# Editing a minibinder against a bacterial DUF1330 protein

The target is a bacterial DUF1330 domain-containing protein.

Target sequence: MAAKGYWVGNNVIHDRKELYRYRDANRESMNRYGARFIIMHGQHQDVEGANRLYPSWTVVEFLSYADAVACYEDAGYHEAAKIRHAISEGTMAIVEGYDGTQDF

Starting binder, the first reference: SEEEKEIEKLSAEVNNSTDPEELIKLMHRAKDVTKKTKNEENKPQLYNILDRAFDKLEKFGEDYIDIADKIIKEAMKS

A model of the two together, with the target as the first chain:
Amino acid sequence: MAAKGYWVGNNVIHDRKELYRYRDANRESMNRYGARFIIMHGQHQDVEGANRLYPSWTVVEFLSYADAVACYEDAGYHEAAKIRHAISEGTMAIVEGYDGTQDF
Amino acid sequence: SEEEKEIEKLSAEVNNSTDPEELIKLMHRAKDVTKKTKNEENKPQLYNILDRAFDKLEKFGEDYIDIADKIIKEAMKS
């Protein structure tokens, strides 16, 4: 079983209707690479100074780190991302998941 | 604080609501707190409440999305 890949980010979104255009535009690429939203705007607390500027936390899961990278670099996704960049500010990282033991 | 208690109440009410008209009213209340607050540190939670209400409204149709989007844009105006 291989470790998953993740997009991990937070942002502030200035236009929610344009975000639907981004969702529509990225759907084919996200599906091609097996993307699954794990966190999307969930209730949150900033308990240790994580980020005071960006209230929207997002985590997207992919079957592997390589798939997460490939989705981000996909030409179709790249075009869709221009919509998100125009109407939001924030950060995003591509991160490899942990598939080791849970000591419980 | 009185405002932090209102924010907690709004968050819970949004989580518990399945009525689009109630969700819109909750969004107006959250917007009003956002516009009135003197504590900038409370705004991320208020924006999050608005986003969660917006996400719940998606399934009820485009008219609700249009209304909710306008509420959020007004809440985010300085």

All structures and binding outcomes here are computed predictions, not measurements.

Trial 1. Q: After D69W, does the binder attach to the target better than before? A: No, it is predicted to attach far less well. Binder D69, on helix 4, hydrogen-bonds to the backbone of target R16 and K17. With tryptophan, the binder cannot be placed reliably, probably because the bulky ring neither fits there nor accepts those bonds. The edit is dropped.

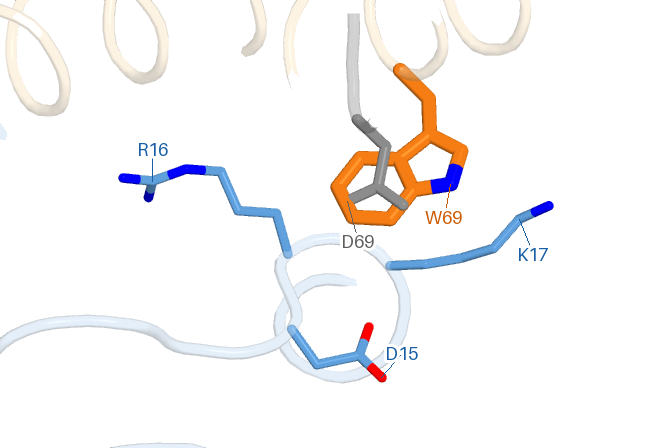
D69W beside target D15, R16 and K17, with the old side chain gray, the new one orange and target residues blue. These views use one predicted model apiece and draw its polar contacts as dashes; some don't hold up in repeat predictions, and the text doesn't count them.

Trial 2. Q: Does P44V+N48T+F54I hurt binding? A: Yes, predicted binding suffers, and the reference stays. On the binder's helix 3, P44 grazes the target, N48 hydrogen-bonds to the backbone of target H41 and G42, and F54 lies against target R16 and Y20. The variant has no dependable binding position, and the blame cannot be divided among its edits.

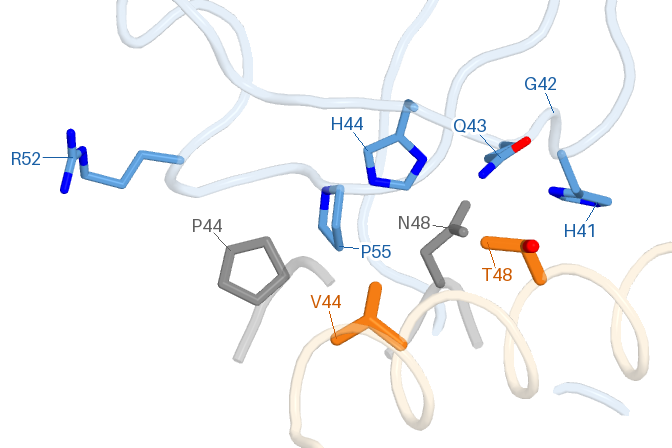
N48T and P44V near target H41, G42, H44, R52 and P55.

Trial 3. Q: Does Q45S do anything to binding at all? A: Yes, it weakens predicted binding and is discarded. Binder Q45, on helix 3, hydrogen-bonds to the backbone of target H44. Serine may be too short to span that gap, though the variant's placement is too uncertain to tell.

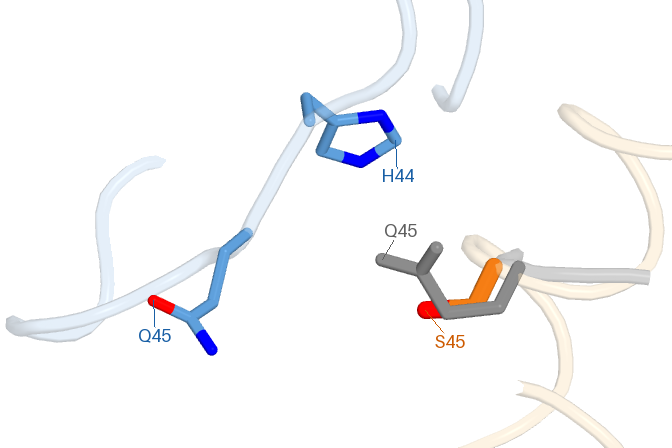
Binder edit Q45S beside target H44 and the target's own Q45.

Trial 4. Q: Claim: N48S+E58Y+M76W binds better than the reference. Agree or disagree? A: Disagree; it is predicted to bind worse and is set aside. In the reference, binder N48 bonds to the target backbone, E58 forms a salt bridge with target R23, and M76 skims target V12 to H14. Tyrosine cannot keep that bridge, but with simultaneous edits and no trustworthy complex, the cause stays open.

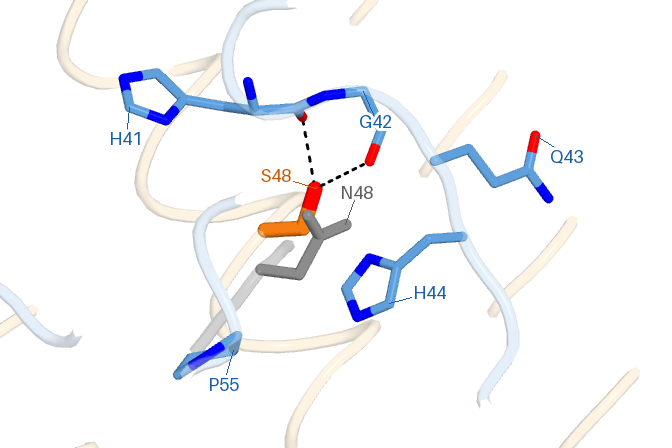
N48S near target H41, G42, Q43, H44 and P55.

Trial 5. Q: How does D69N rate as a change to binding? A: Beneficial, by the prediction, and it becomes the reference. Binder D69 sits close to target D15, another negative charge. Asparagine keeps the backbone bonds to target R16 and K17 and adds a hydrogen bond to D15, so the gain plausibly comes from removing repulsion while preserving shape. Elsewhere, binder D55 gains a salt bridge with target R16, and binder Y47 and I65 settle against target V12 and K17, respectively.

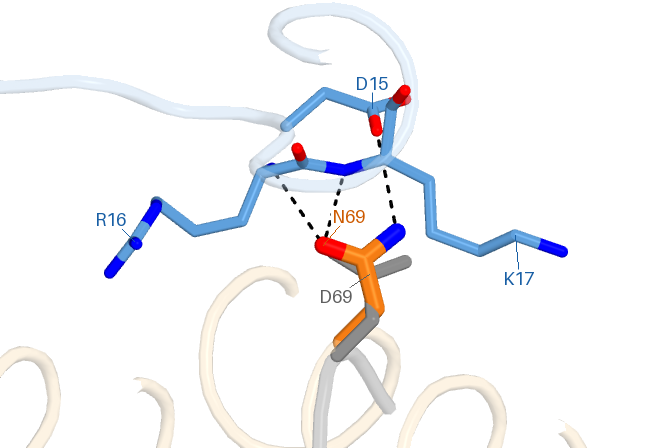
D69N beside target D15, R16 and K17.

Trial 6. Q: Does the binder attach better after I65D+N69R+I72T? A: No, modelled binding is far worse, so the reference holds. These helix 4 edits put a charge where binder I65 rests on target K17 and Y20, a long cation in place of N69, and a polar group at the lightly engaged I72. No credible complex emerges. Arginine may be repelled by target R16 and K17, but its effect is not isolated.

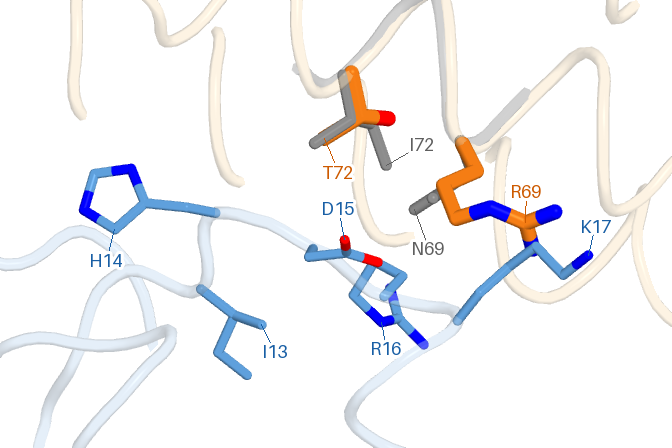
N69R and I72T, laid onto the earlier design's pose, with target I13 to K17.

Trial 7. Q: Is I65V bad for binding? A: No, it is predicted to be essentially neutral, and it is not kept. Valine on helix 4 touches target K17 and Y20 just as isoleucine does, which suggests that either branched hydrophobic side chain covers this patch adequately.

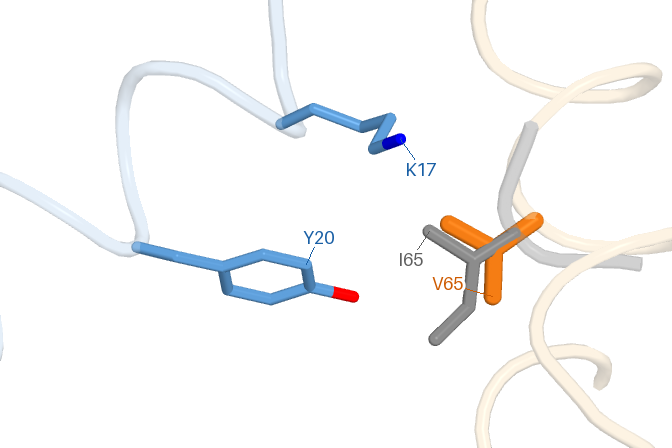
I65V beside target K17 and Y20.

Trial 8. Q: Does D55Y have any effect on binding? A: Yes, computed binding weakens, so D55 stays. This helix 3 aspartate forms a salt bridge with target R16 and a hydrogen bond with target H41, whereas tyrosine finds no lasting contact. Binder Q45 and N48 also lose their backbone bonds to target H44 and H41, as if the large ring unsettles the helix against the target.

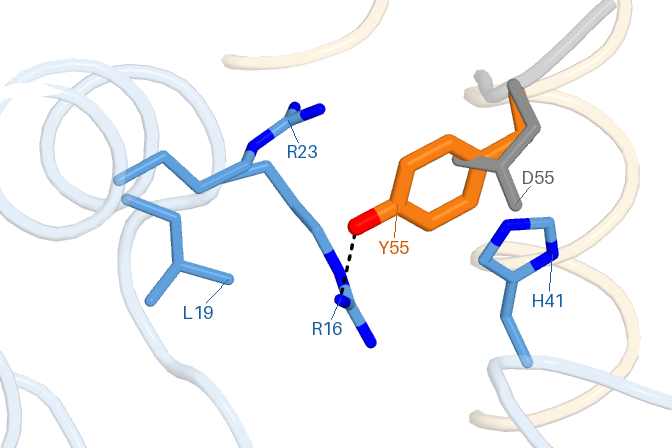
D55Y near target R16, L19, R23 and H41.

Trial 9. Q: Claim: E62R improves on the reference. Agree or disagree? A: Disagree; it is expected to bind worse and is dropped. Binder E62, on helix 4, forms a salt bridge with target K17. Arginine sets a positive charge beside that lysine, and the repulsion likely explains the decline. Binder Q45 also loses its bond to target H44.

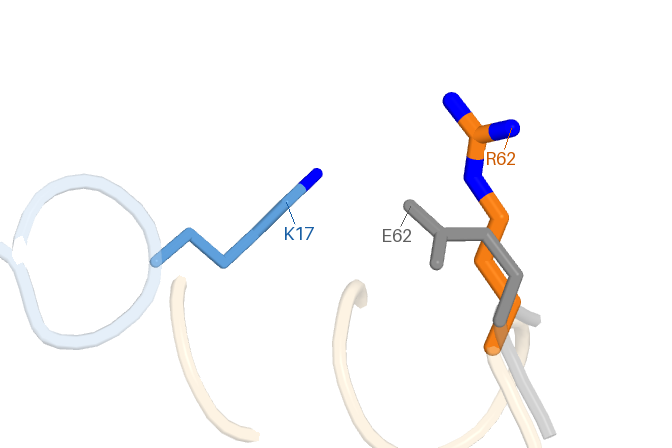
E62R beside target K17.

Trial 10. Q: How would you rate D51A for binding? A: Most likely neutral, according to the prediction, so D51 stays. On helix 3, it forms a salt bridge with target R16 and a hydrogen bond with target S56. Alanine gives up both but rests against target R16 and H41. Binder D55 loses its bridge too, while N48 gains a backbone bond to target P55, so gains may offset losses.

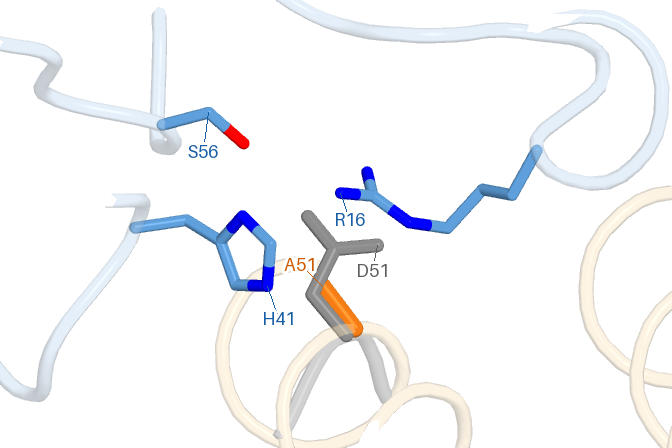
D51A among target R16, H41 and S56.

Trial 11. Q: With P44V alone, does the binder attach better? A: No, it is predicted to attach about as before, and the edit is not retained. Proline touches target P55, and valine reaches target L53 as well, while binder Y47 slips off target V12. This hints that the other edits drove the decline in trial 2, although the reference differs.

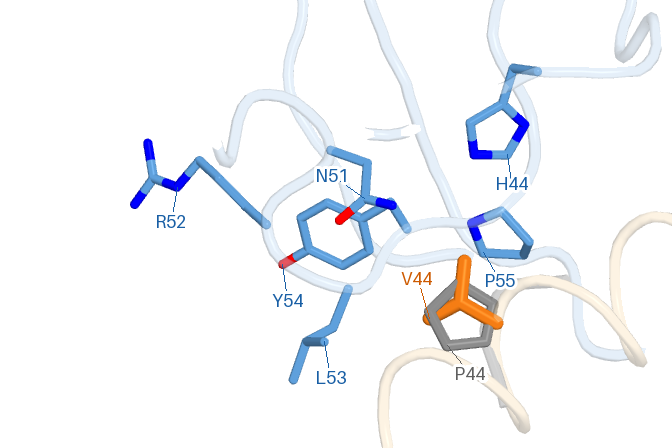
P44V near target H44 and N51 to P55.

Trial 12. Q: Would S11T+D55L+E58M hurt binding? A: Yes, predicted binding suffers greatly, and the reference is unchanged. Binder S11, on helix 1, only brushes target Q43, but D55 bonds to target R16 and H41, and E58 to target Y20. Leucine and methionine are poor substitutes in such polar bonds. That is a possible cause, though the edits are not separated and the variant finds no clear docking position.

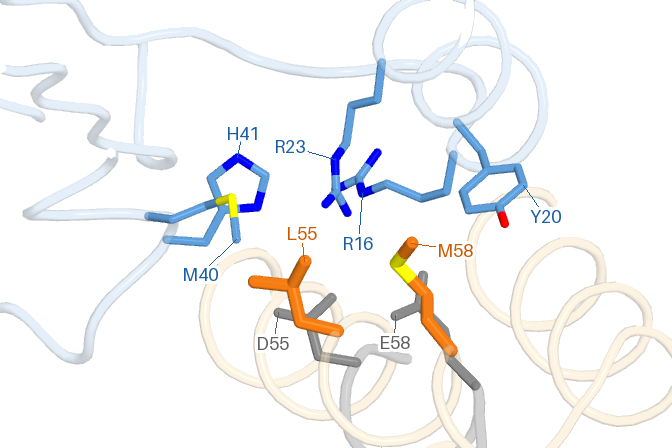
E58M and D55L near target R16, Y20, R23 and H41.

Trial 13. Q: Does D51V change binding at all? A: Not really; it is modelled as neutral and is not adopted. Like alanine, valine trades the aspartate's polar bonds for packing against target R16 and H41. Binder D55 again loses its salt bridge, while Y47 gains a backbone bond to target I13. The charge at binder position 51 appears dispensable.

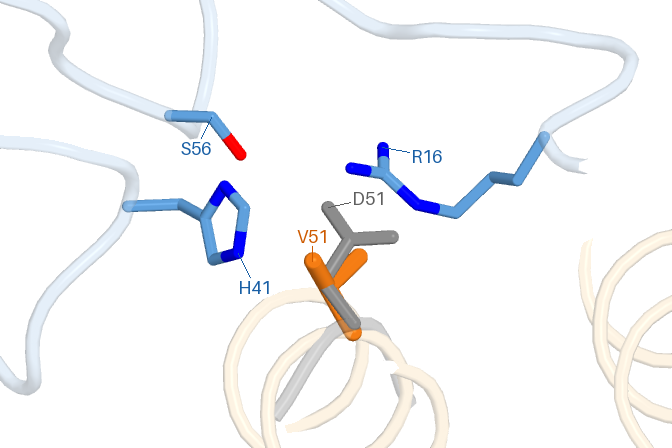
D51V among target R16, H41 and S56.

Trial 14. Q: Claim: E41D makes a better binder than the reference. Agree or disagree? A: Disagree; predicted binding is about equal, so the reference stands. Binder E41, on helix 3, has no consistent contact, and aspartate merely grazes target R52. Shortening an acid at the fringe of the site presumably changes little.

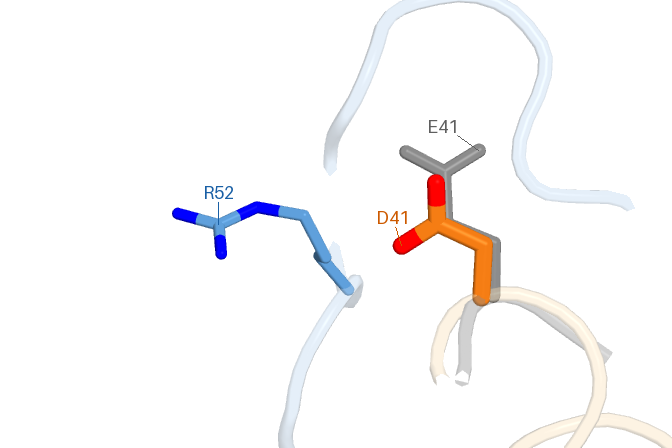
E41D near target R52.

Trial 15. Q: How does Q45N+N48S+N69K rate for binding? A: Very harmful, by the prediction, and it is discarded. All three binder residues hydrogen-bond to target backbone: Q45 at H44, N48 at H41 and G42, and N69 at R16 and K17. The variant yields no reliable arrangement. Lysine may be too long and too positive for position 69, echoing trial 6, but the two shortened side chains could also contribute.

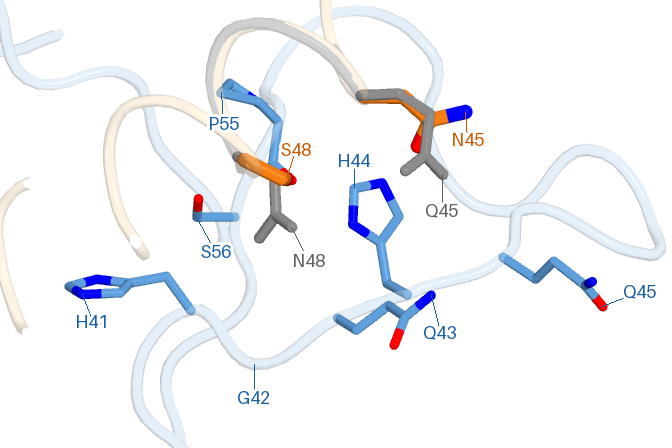
N48S and Q45N, laid onto the earlier design's pose, with target H41 to Q45, P55 and S56.

Trial 16. Q: Does D55E make the binder attach better? A: No, it is expected to attach less well and is dropped. Glutamate keeps the charge, yet loses the bonds to target R16 and H41 and only skims target M40 and H41. Binder N48 and D51 also lose contacts with H41. Length seems to matter more here than charge.

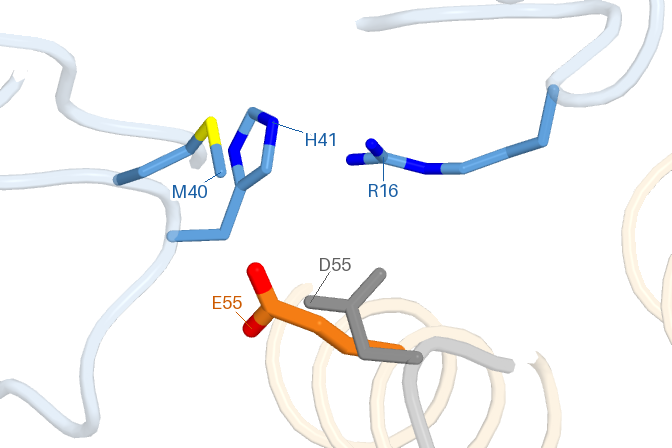
D55E near target R16, M40 and H41.

Trial 17. Q: Does D55T hurt binding? A: No, it is predicted to help, and it joins D69N in the reference. Threonine hydrogen-bonds to target R16, binder E58 takes up a salt bridge with that arginine, and binder P44 meets target R52. A short polar side chain seems to suit position 55, consistent with the tyrosine, leucine and glutamate results. The gain comes even though binder Q45 and N48 lose backbone bonds to target H44 and H41, so those bonds appear not to be essential.

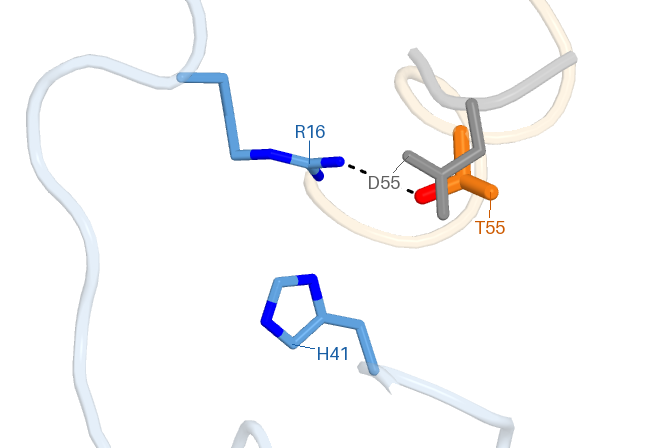
D55T beside target R16 and H41.

Trial 18. Q: Does N48A+R52I+I72V do anything to binding? A: Yes, it strengthens predicted binding, and all three edits are kept. Binder A48 gives up asparagine's contacts with target H44 but still touches target P55. On the same helix, I52 lies against target Q43 and H44, where arginine touches G42 and Q43. Binder V72 remains marginal. Binder D51 and T55 gain hydrogen bonds to target H41, perhaps because smaller side chains let helix 3 seat more snugly, but no single edit can take the credit.

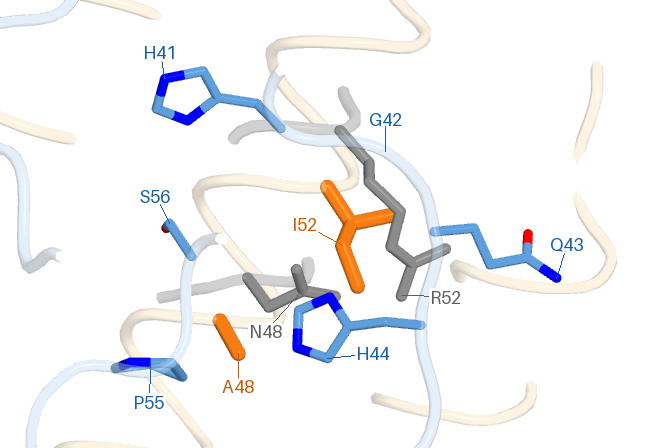
R52I and N48A near target H41 to H44, P55 and S56.

The best design overall carries N48A+R52I+D55T+D69N+I72V. It is predicted to bind far better than the start, with a confidently modelled interface.

Final sequence: SEEEKEIEKLSAEVNNSTDPEELIKLMHRAKDVTKKTKNEENKPQLYAILDIAFTKLEKFGEDYIDIANKIVKEAMKS

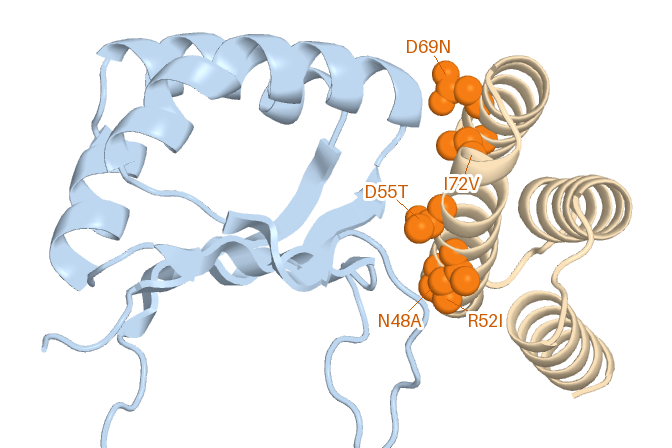
The whole final complex, with the target pale blue, the binder pale orange and side chains that differ from the start as orange spheres.

What does this target want from a binder? On helix 4, the predictions favor a small neutral amide at position 69, able to bond to the backbone of target R16 and K17 without repelling target D15. Charges around it are complementary: binder K73 pairs with target D15 and binder D66 with target K17, and glutamate is preferred to arginine at binder position 62. Isoleucine or valine serves at position 65.

On helix 3, they favor a short polar side chain at position 55, with threonine the best tried. Binder D51, F54, T55 and E58 gather around target R16, and D51 and T55 also engage target H41, although position 51 tolerates alanine or valine. Alanine at binder position 48 and isoleucine at 52, favored as a set with I72V, cover target P55, Q43 and H44.

The predictions argue against tryptophan at binder position 69, long or bulky side chains at 55, a positive charge facing target K17 and, at least in the starting design, serine at 45. Arginine or lysine at binder position 69 also looks unfavorable, though each appears only alongside other edits.